# Shaping a nanobody to a putative Fis-like DNA-binding protein

The site on this putative Fis-like DNA-binding protein from Betaproteobacteria poses a problem of mixed chemistry. Its helices expose hydrophobic side chains among charged ones, and an adjoining loop offers backbone hydrogen-bond partners. A binder has to cover the nonpolar surface while leaving the polar groups satisfied.

All structures and binding effects described here come from prediction, not experiment.

Target sequence: MSKQSIDECVKDSLQTYFEDLRGIEPDGLYDLIVKAVERPMLELVMNKAGNNQSRAAQWLGLNRNTLRKKLLEHRLLAD

Starting nanobody: QVQLQESGGGLVQPGGSLRLSCAASGSVFFDSAVGWYRQAPGKQREPVAISSTEDGTNYAEPVKGRFTISRDNAQNKVYLQMNSLKPEDTAVYYCWLFDFTRPRSSWGQGTQVTVSS

Computed backbone of the complex, before any changes:
């Protein structure tokens, strides 16, 4: 099986993460997972939208200011 | 592939301090868990300090209150401030990064920390 569904990838990554922690309690896990998924989504959508933030925000269902904040946090927006 | 490079190791007396630094290339720390592991001679590599987000941190029990992890997402660096060092802290310290979009962790080459009189 060469491809995994999104849910399988998330479960496999979480299992690996817990194994790496070796009993250290996780903290901030929700944000970590959401941010990790956000980056590739934002990269692709911005590329398809021709780097037009207003268009990408419409497509994503986000406020433009929210999208801009996420793009800056992920360093997907130049100075 | 993410490449990690540690620095700041060395020889220090018990009770002393060291600050480890790790620089990453090819990654964005904002969406990754980063941290420090250590391996003493003859022992398994063990986690020391994990920063899962800017505010999410956890520490192994033997280092709580003495070690502080911090991260600089803008420069892709993670730091470990080690205070009140003890001989049992002697180990090779490895920088670690986990990106949930990838199947495996990234590791640095390690930096030696030796606590001895």
């Amino acid at each position: 099986m060469s491809k995994q569904s999104i849910d399988e990838c998330v479960k496999d990554s979480l299992q690996t993460y817990f194994e790496d922690l070796r009993g250290i309690e996780p903290d901030g896990l929700y944000d970590l997972i959401v941010k990790a998924v956000e980056r590739p989504m934002l990269e692709l959508v911005m590329n398809k939208a021709g780097n037009n933030q207003s268009r990408a925000a419409q497509w994503l269902g986000l406020n433009r200011n929210t999208l801009r904040k996420k793009l800056l946090e992920h360093r997907l927006l130049a100075d | 592939q993410v490449q990690l490079q540690e620095s700041g190791g060395g020889l220090v007396q018990p009770g002393g301090s060291l600050r480890l630094s790790c620089a990453a290339s090819g990654s964005v720390f904002f969406d990754s868990a980063v941290g420090w592991y250590r391996q003493a001679p003859g022992k398994q590599r063990e986690p020391v300090a994990i920063s899962s987000t800017e505010d999410g941190t956890n520490y192994a029990e033997p280092v709580k209150g003495r070690f502080t992890i911090s991260r600089d997402n803008a420069q892709n660096k993670v730091y470990l401030q080690m205070n009140s060092l003890k001989p049992e802290d002697t180990a090779v310290y490895y920088c670690w990064l986990f990106d949930f979009t990838r199947p495996r962790s990234s590791w640095g080459q390690g930096t030696q920390v030796t606590v001895s009189s």

Numbering is sequential along each chain rather than by an antibody scheme. Every edit is in the binder, and each variant is built on and compared with the best design so far.

## 1. Positions 30 and 59

With F to Y at position 30 and Y to L at position 59, predicted affinity is about unchanged. In CDR1, Y30 keeps the old ring's packing against target K35, E73 and H74 and adds a backbone hydrogen bond to K35. In CDR2, L59 gives up a marginal contact with target I24. The starting design stays.

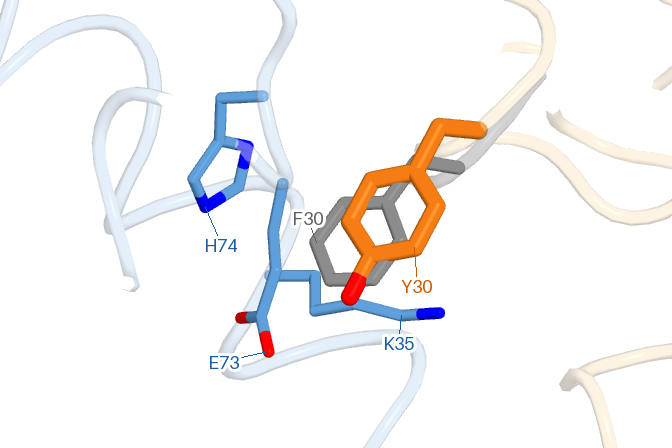
F to Y at position 30 beside target K35, E73 and H74, with the old side chain gray, the new one orange and target residues blue. In every panel, a dashed line is a polar contact in that particular model; the text counts only contacts that most of the models share.

## 2. Positions 52 and 53

S to P at position 52 and T to E at position 53 are disfavored by the calculation, which finds no reliable binding arrangement. Originally, S52 hydrogen-bonds to the backbone of target D27, and T53 lies against target G28, D31 and L32. Proline may distort CDR2, or glutamate may repel target D31.

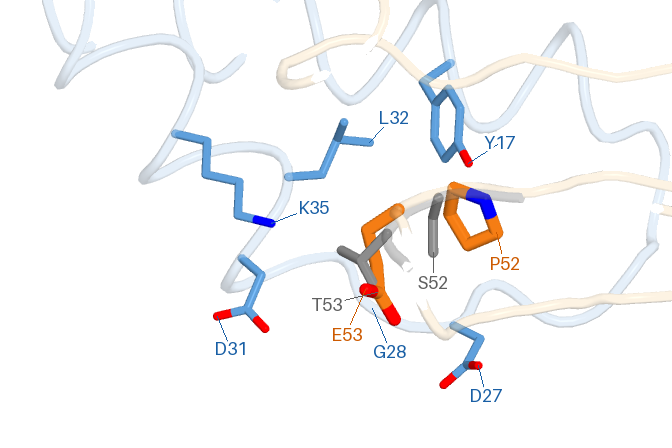
S to P at position 52 and T to E at position 53, near target D27, G28, D31 and L32.

## 3. Positions 30 and 59

F to L at position 30 with Y to F at position 59 scores about level and is not kept. L30 trades the ring's packing for contact with target R75 and a backbone hydrogen bond to target K35. F59 still only grazes target I24. An aromatic ring at 30 seems dispensable.

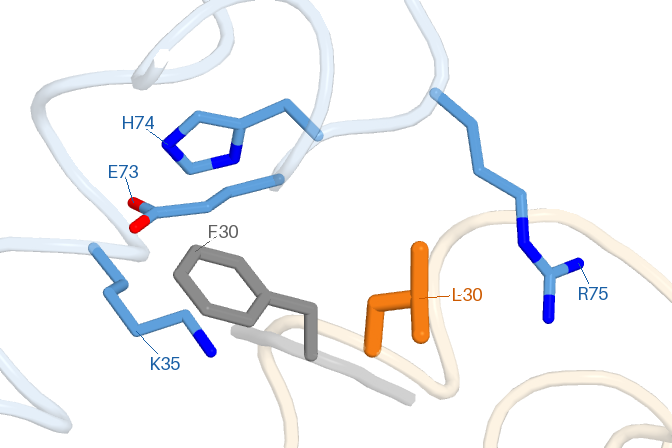
F to L at position 30, with target K35, E73, H74 and R75.

## 4. Positions 52 and 56

The variant with S to L at position 52 and G to T at position 56 is predicted to bind more weakly. Its placement is uncertain. Both original residues sit by target D27, S52 bonding to its backbone and G56 skimming it, so larger side chains may crowd this loop.

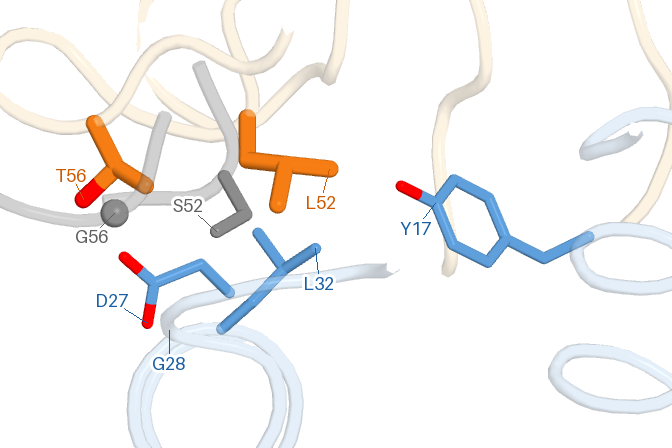
S to L at position 52 and G to T at position 56, near target D27, G28 and L32.

## 5. Positions 52 and 101

Predicted affinity rises with S to A at position 52 and T to L at position 101. A52 exchanges the hydrogen bond to target D27 for packing on target L32. In CDR3, L101 keeps contact with target A36 and reaches P40. Added hydrophobic contact plausibly outweighs the lost bond and a lost salt bridge between binder D99 and target R39. Both edits carry forward.

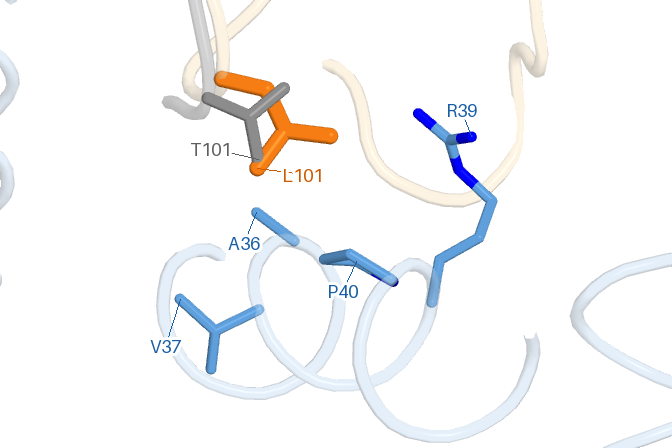
T to L at position 101, with target A36, V37, R39 and P40.

## 6. Positions 28 and 105

V to E at position 28 plus S to Y at position 105 is inferior by the score, and the complex cannot be modelled with confidence. V28 only brushes target R39, while S105 hydrogen-bonds to target D20. Tyrosine may be too long to preserve that bond, though the new charge could also matter.

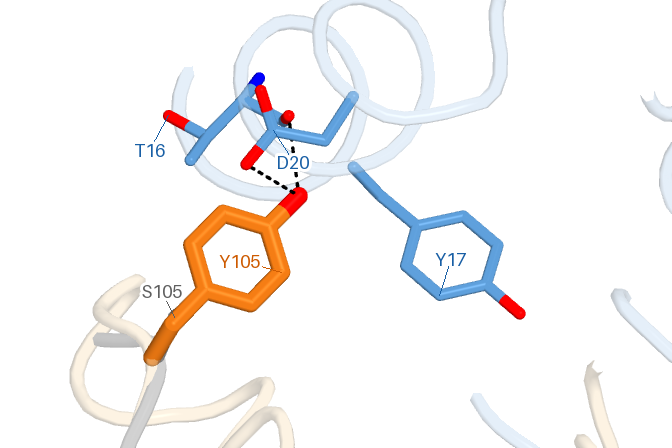
S to Y at position 105, with target T16, Y17 and D20.

## 7. Positions 53 and 101

After T to V at position 53 and L to V at position 101, predicted affinity falls. No dependable pose emerges. T53, which rests on target D31 and L32, loses its hydroxyl, and the shorter V101 may not span target A36 and P40 as leucine does.

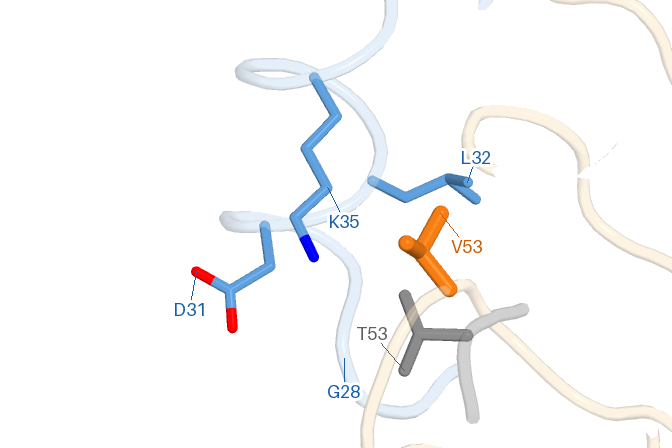
T to V at position 53, with target G28, D31, L32 and K35.

## 8. Positions 30 and 56

The calculation is roughly indifferent to F to Y at position 30 with G to S at position 56. Y30 retains its packing and hydrogen-bonds to target K35 and E73. S56 settles against target D27, but binder T57 loses its backbone bond to that residue. Gains and losses may cancel, and neither edit is kept.

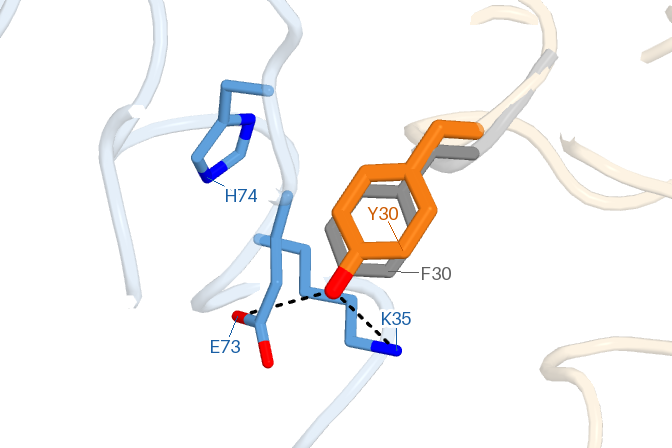
F to Y at position 30, with target K35, E73 and H74.

## 9. Positions 31 and 53

D to M at position 31 and T to M at position 53 lower predicted affinity, leaving the binder's position unresolved. Binder D31 normally lies on target K35 and A36, and T53 on target D31 and L32. Long, nonpolar methionines may suit these partly charged surroundings poorly.

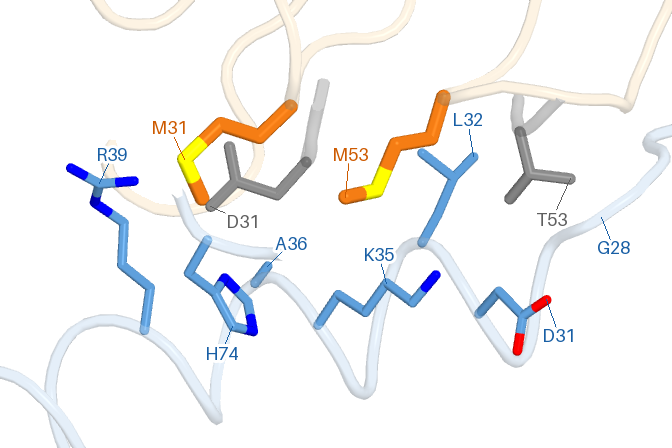
D to M at position 31 and T to M at position 53, near target D31, L32, K35 and A36.

## 10. Positions 50 and 100

I to L at position 50 with F to G at position 100 is disfavored by the calculation, and no convincing complex forms. I50 covers target L21 and I24, while F100 nestles among target V10, S13, L14, I33 and A36. Removing that ring probably leaves hydrophobic surface bare, although the edit at 50 may contribute.

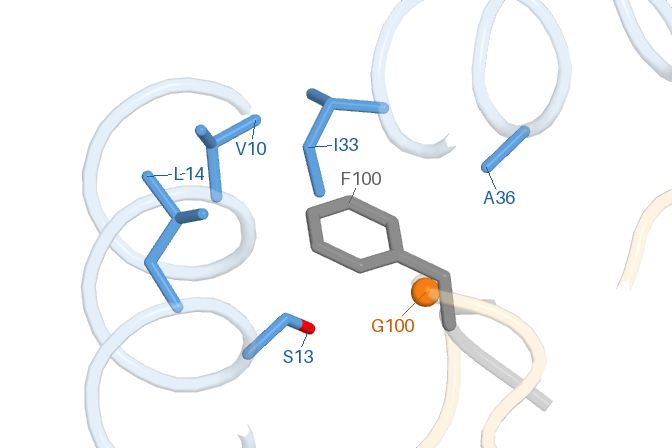
F to G at position 100, with target V10, S13, L14, I33 and A36.

## 11. Positions 31 and 101

Weaker binding is predicted for D to L at position 31 with L to I at position 101. The pose is unreliable. The first edit removes a negative charge beside target K35. The second moves the side-chain branch nearer the backbone, which may spoil the fit on target A36 and P40.

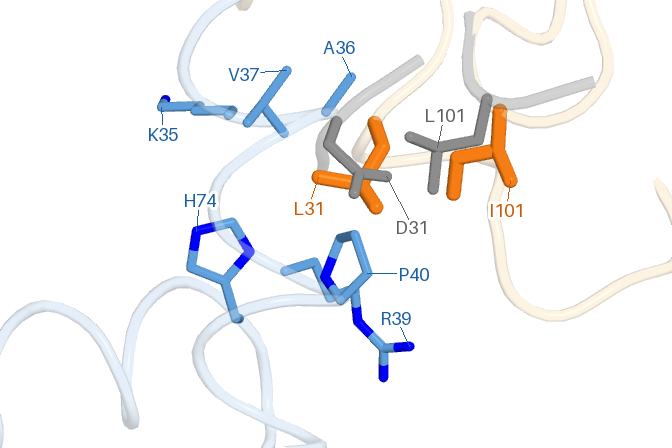
D to L at position 31 and L to I at position 101, near target K35, A36, R39 and P40.

## 12. Positions 50 and 56

I to Y at position 50 and G to L at position 56 give a variant that is inferior by the score. It has no trustworthy placement. I50 sits on target L21 and I24, and G56 skirts target D27 and G28. Both replacements add bulk that the loop may not accommodate.

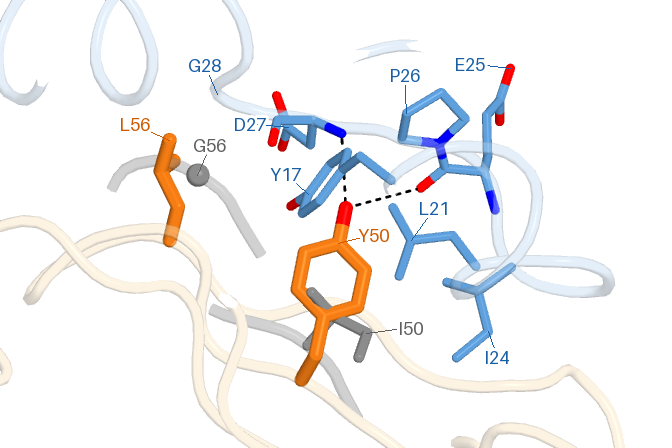
I to Y at position 50 and G to L at position 56, near target L21, I24, D27 and G28.

## 13. Positions 30 and 55

F to Y at position 30 with D to A at position 55 leaves predicted affinity much the same. Y30 keeps its packing and hydrogen-bonds to target E73, again without evident benefit, perhaps because water serves that group equally well. Residue 55 remains at the fringe of target D27. Variant 5 is still the best design so far.

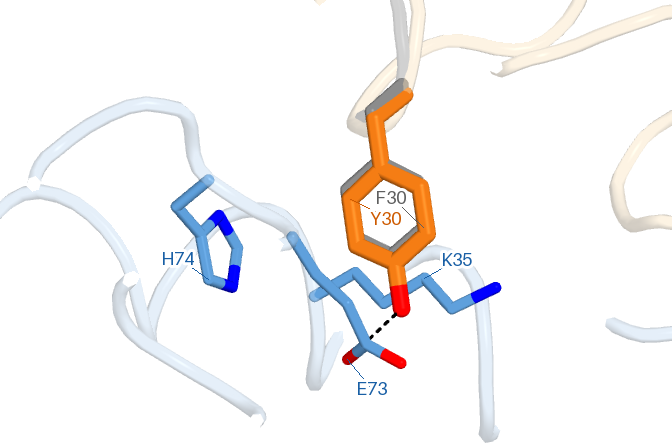
F to Y at position 30, with target K35, E73 and H74.

## 14. Positions 59 and 101

Predicted affinity falls with Y to I at position 59 and L to F at position 101. I59 loses a faint contact with target I24. F101 keeps target P40 but shifts from A36 to V37. Since earlier variants tolerate changes at 59, the ring's fit is the likelier cause.

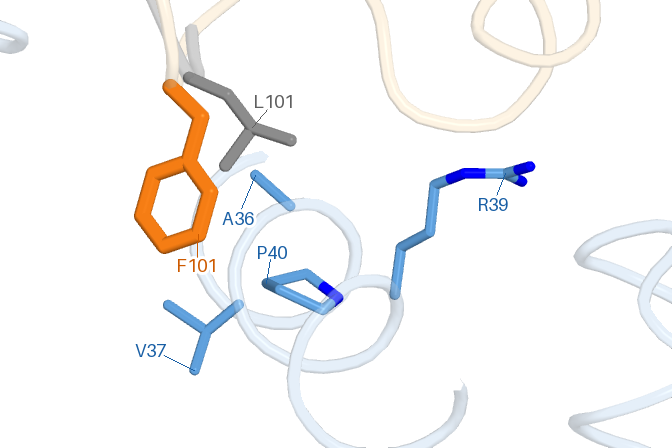
L to F at position 101, with target A36, V37, R39 and P40.

## 15. Positions 28 and 58

V to I at position 28 with N to S at position 58 is predicted to bind much more tightly. I28 makes no lasting contact, where valine grazed target R39. S58 gives up packing on target I24 and E25, keeps the hydrogen bond to the E25 backbone and adds one to that of D27. A short hydroxyl side chain may fit this loop better, though neither edit is tested alone.

Elsewhere, binder D31 and N76 gain hydrogen bonds to target H74 and R75 respectively, while binder S105 loses its bond to target D20. This becomes the best design so far.

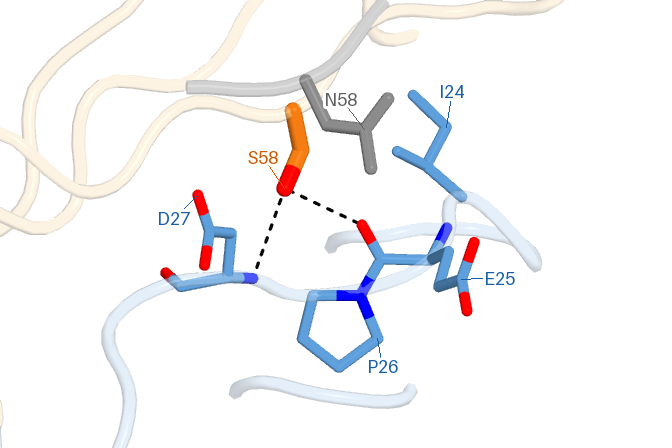
N to S at position 58, with target I24, E25, P26 and D27.

## 16. Positions 29 and 99

F to I at position 29 and D to H at position 99 are favored by the calculation. H99 packs on target A36, where aspartate had no steady partner. Residue 29 stays off the target, but its neighbor I28 now meets target H74 and R75, suggesting that CDR1 shifts. Binder D31 regains packing on target K35 and loses its salt bridge to R39. Both edits are kept.

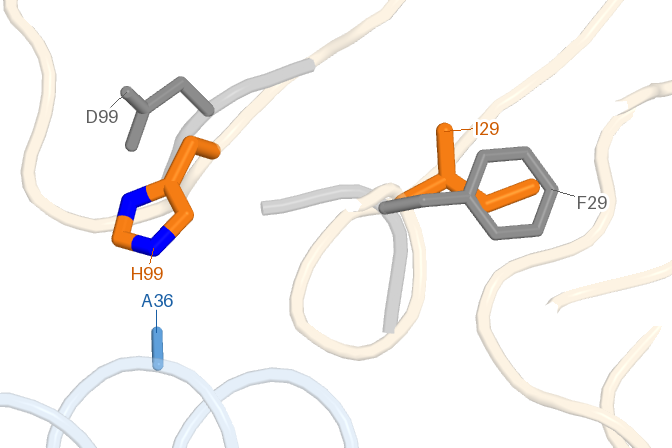
D to H at position 99 and F to I at position 29, with target A36.

## 17. Positions 28 and 96

With I to E at position 28 and W to R at position 96, predicted affinity falls sharply. E28 forms a salt bridge with target R75 but leaves H74. R96 loses tryptophan's packing on target Y17 and D20, and binder Y37 loses its bond to the D20 backbone. The new ion pair apparently cannot make up for these losses.

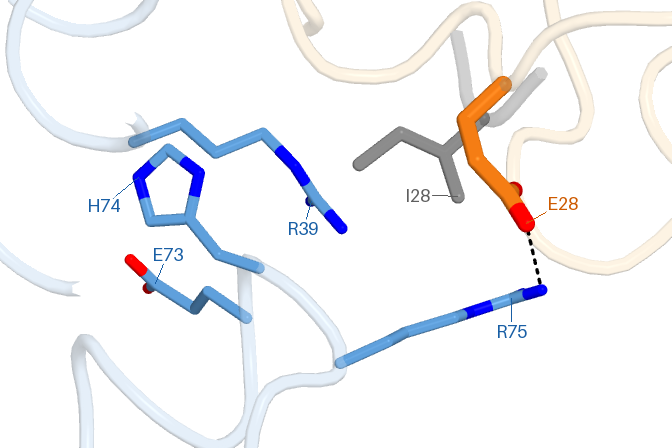
I to E at position 28, with target R39, E73, H74 and R75.

## 18. Positions 54 and 100

E to A at position 54 with F to N at position 100 is far inferior by the score. Residue 54 has no steady contact in either form. N100 lies on target L32 and A36, abandoning V10, S13, L14 and I33 along with the backbone hydrogen bond to S13. As in variant 10, losing the ring is the probable cause.

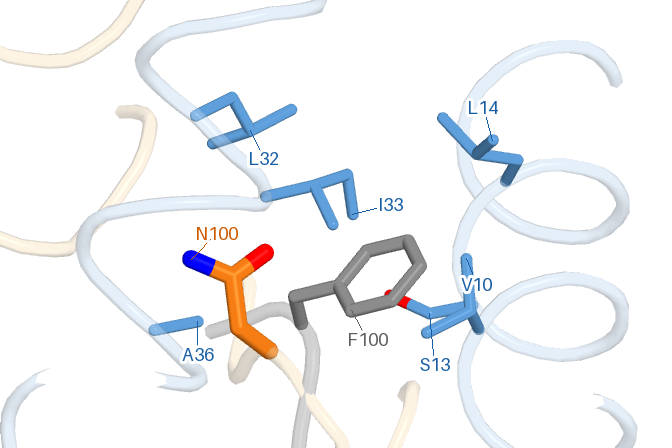
F to N at position 100, with target V10, S13, L14, L32, I33 and A36.

## 19. Positions 33 and 98

The calculation strongly disfavors A to L at position 33 with F to Y at position 98. L33 touches target Y17 and L32 just as alanine does. Y98 leaves target Y17 for T16 and a hydrogen bond to the S13 backbone, while binder W96 loses contact with target D20. Extra bulk may disturb the packing around target Y17, but the contacts do not fully explain so large a drop.

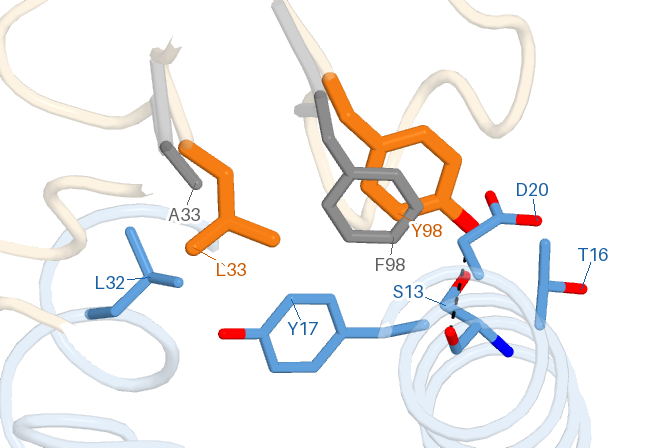
A to L at position 33 and F to Y at position 98, near target S13, T16, Y17, D20 and L32.

## What this target wants

Variant 16 is the best overall, with a confidently modelled interface and far stronger predicted binding than the start. It carries the edits to I28, I29, A52, S58, H99 and L101.

Final sequence: QVQLQESGGGLVQPGGSLRLSCAASGSIIFDSAVGWYRQAPGKQREPVAISATEDGTSYAEPVKGRFTISRDNAQNKVYLQMNSLKPEDTAVYYCWLFHFLRPRSSWGQGTQVTVSS

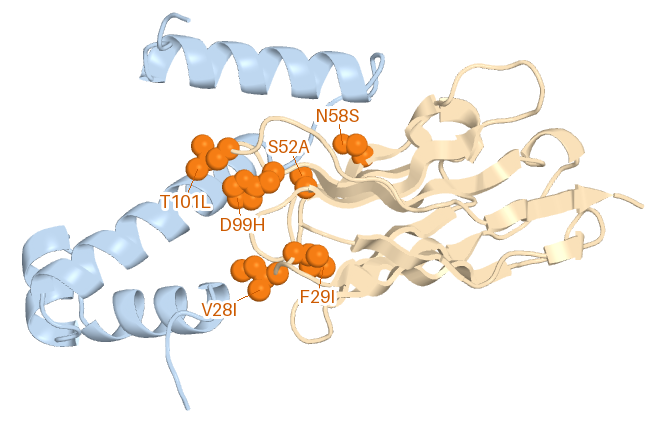
The final complex, with the target pale blue, the binder pale orange and side chains that differ from the start as orange spheres.

The edits come in pairs, so preferences at single positions are inferences. On the helices, the predictions favor well-fitted hydrophobic side chains: binder F100 against target V10, L14 and I33, binder W96, F98 and a small A33 around target Y17, and binder L101 across target A36, V37 and P40, with H99 alongside.

Along the target's loop, they favor compact CDR2 residues: I50 on target L21, alanine at 52, threonine at 53, glycine or serine at 56, and S58 bonding to the backbone of target E25 and D27. In CDR1, they favor nonpolar I28 by target H74 and R75 and aspartate at 31 by target K35, while position 30 accepts F, Y or L.

The predictions argue against removing the rings at 96 and 100, replacing leucine at 101 with V, I or F, and crowding CDR2. They also give little reason to pursue an extra hydrogen bond or salt bridge at the expense of hydrophobic packing.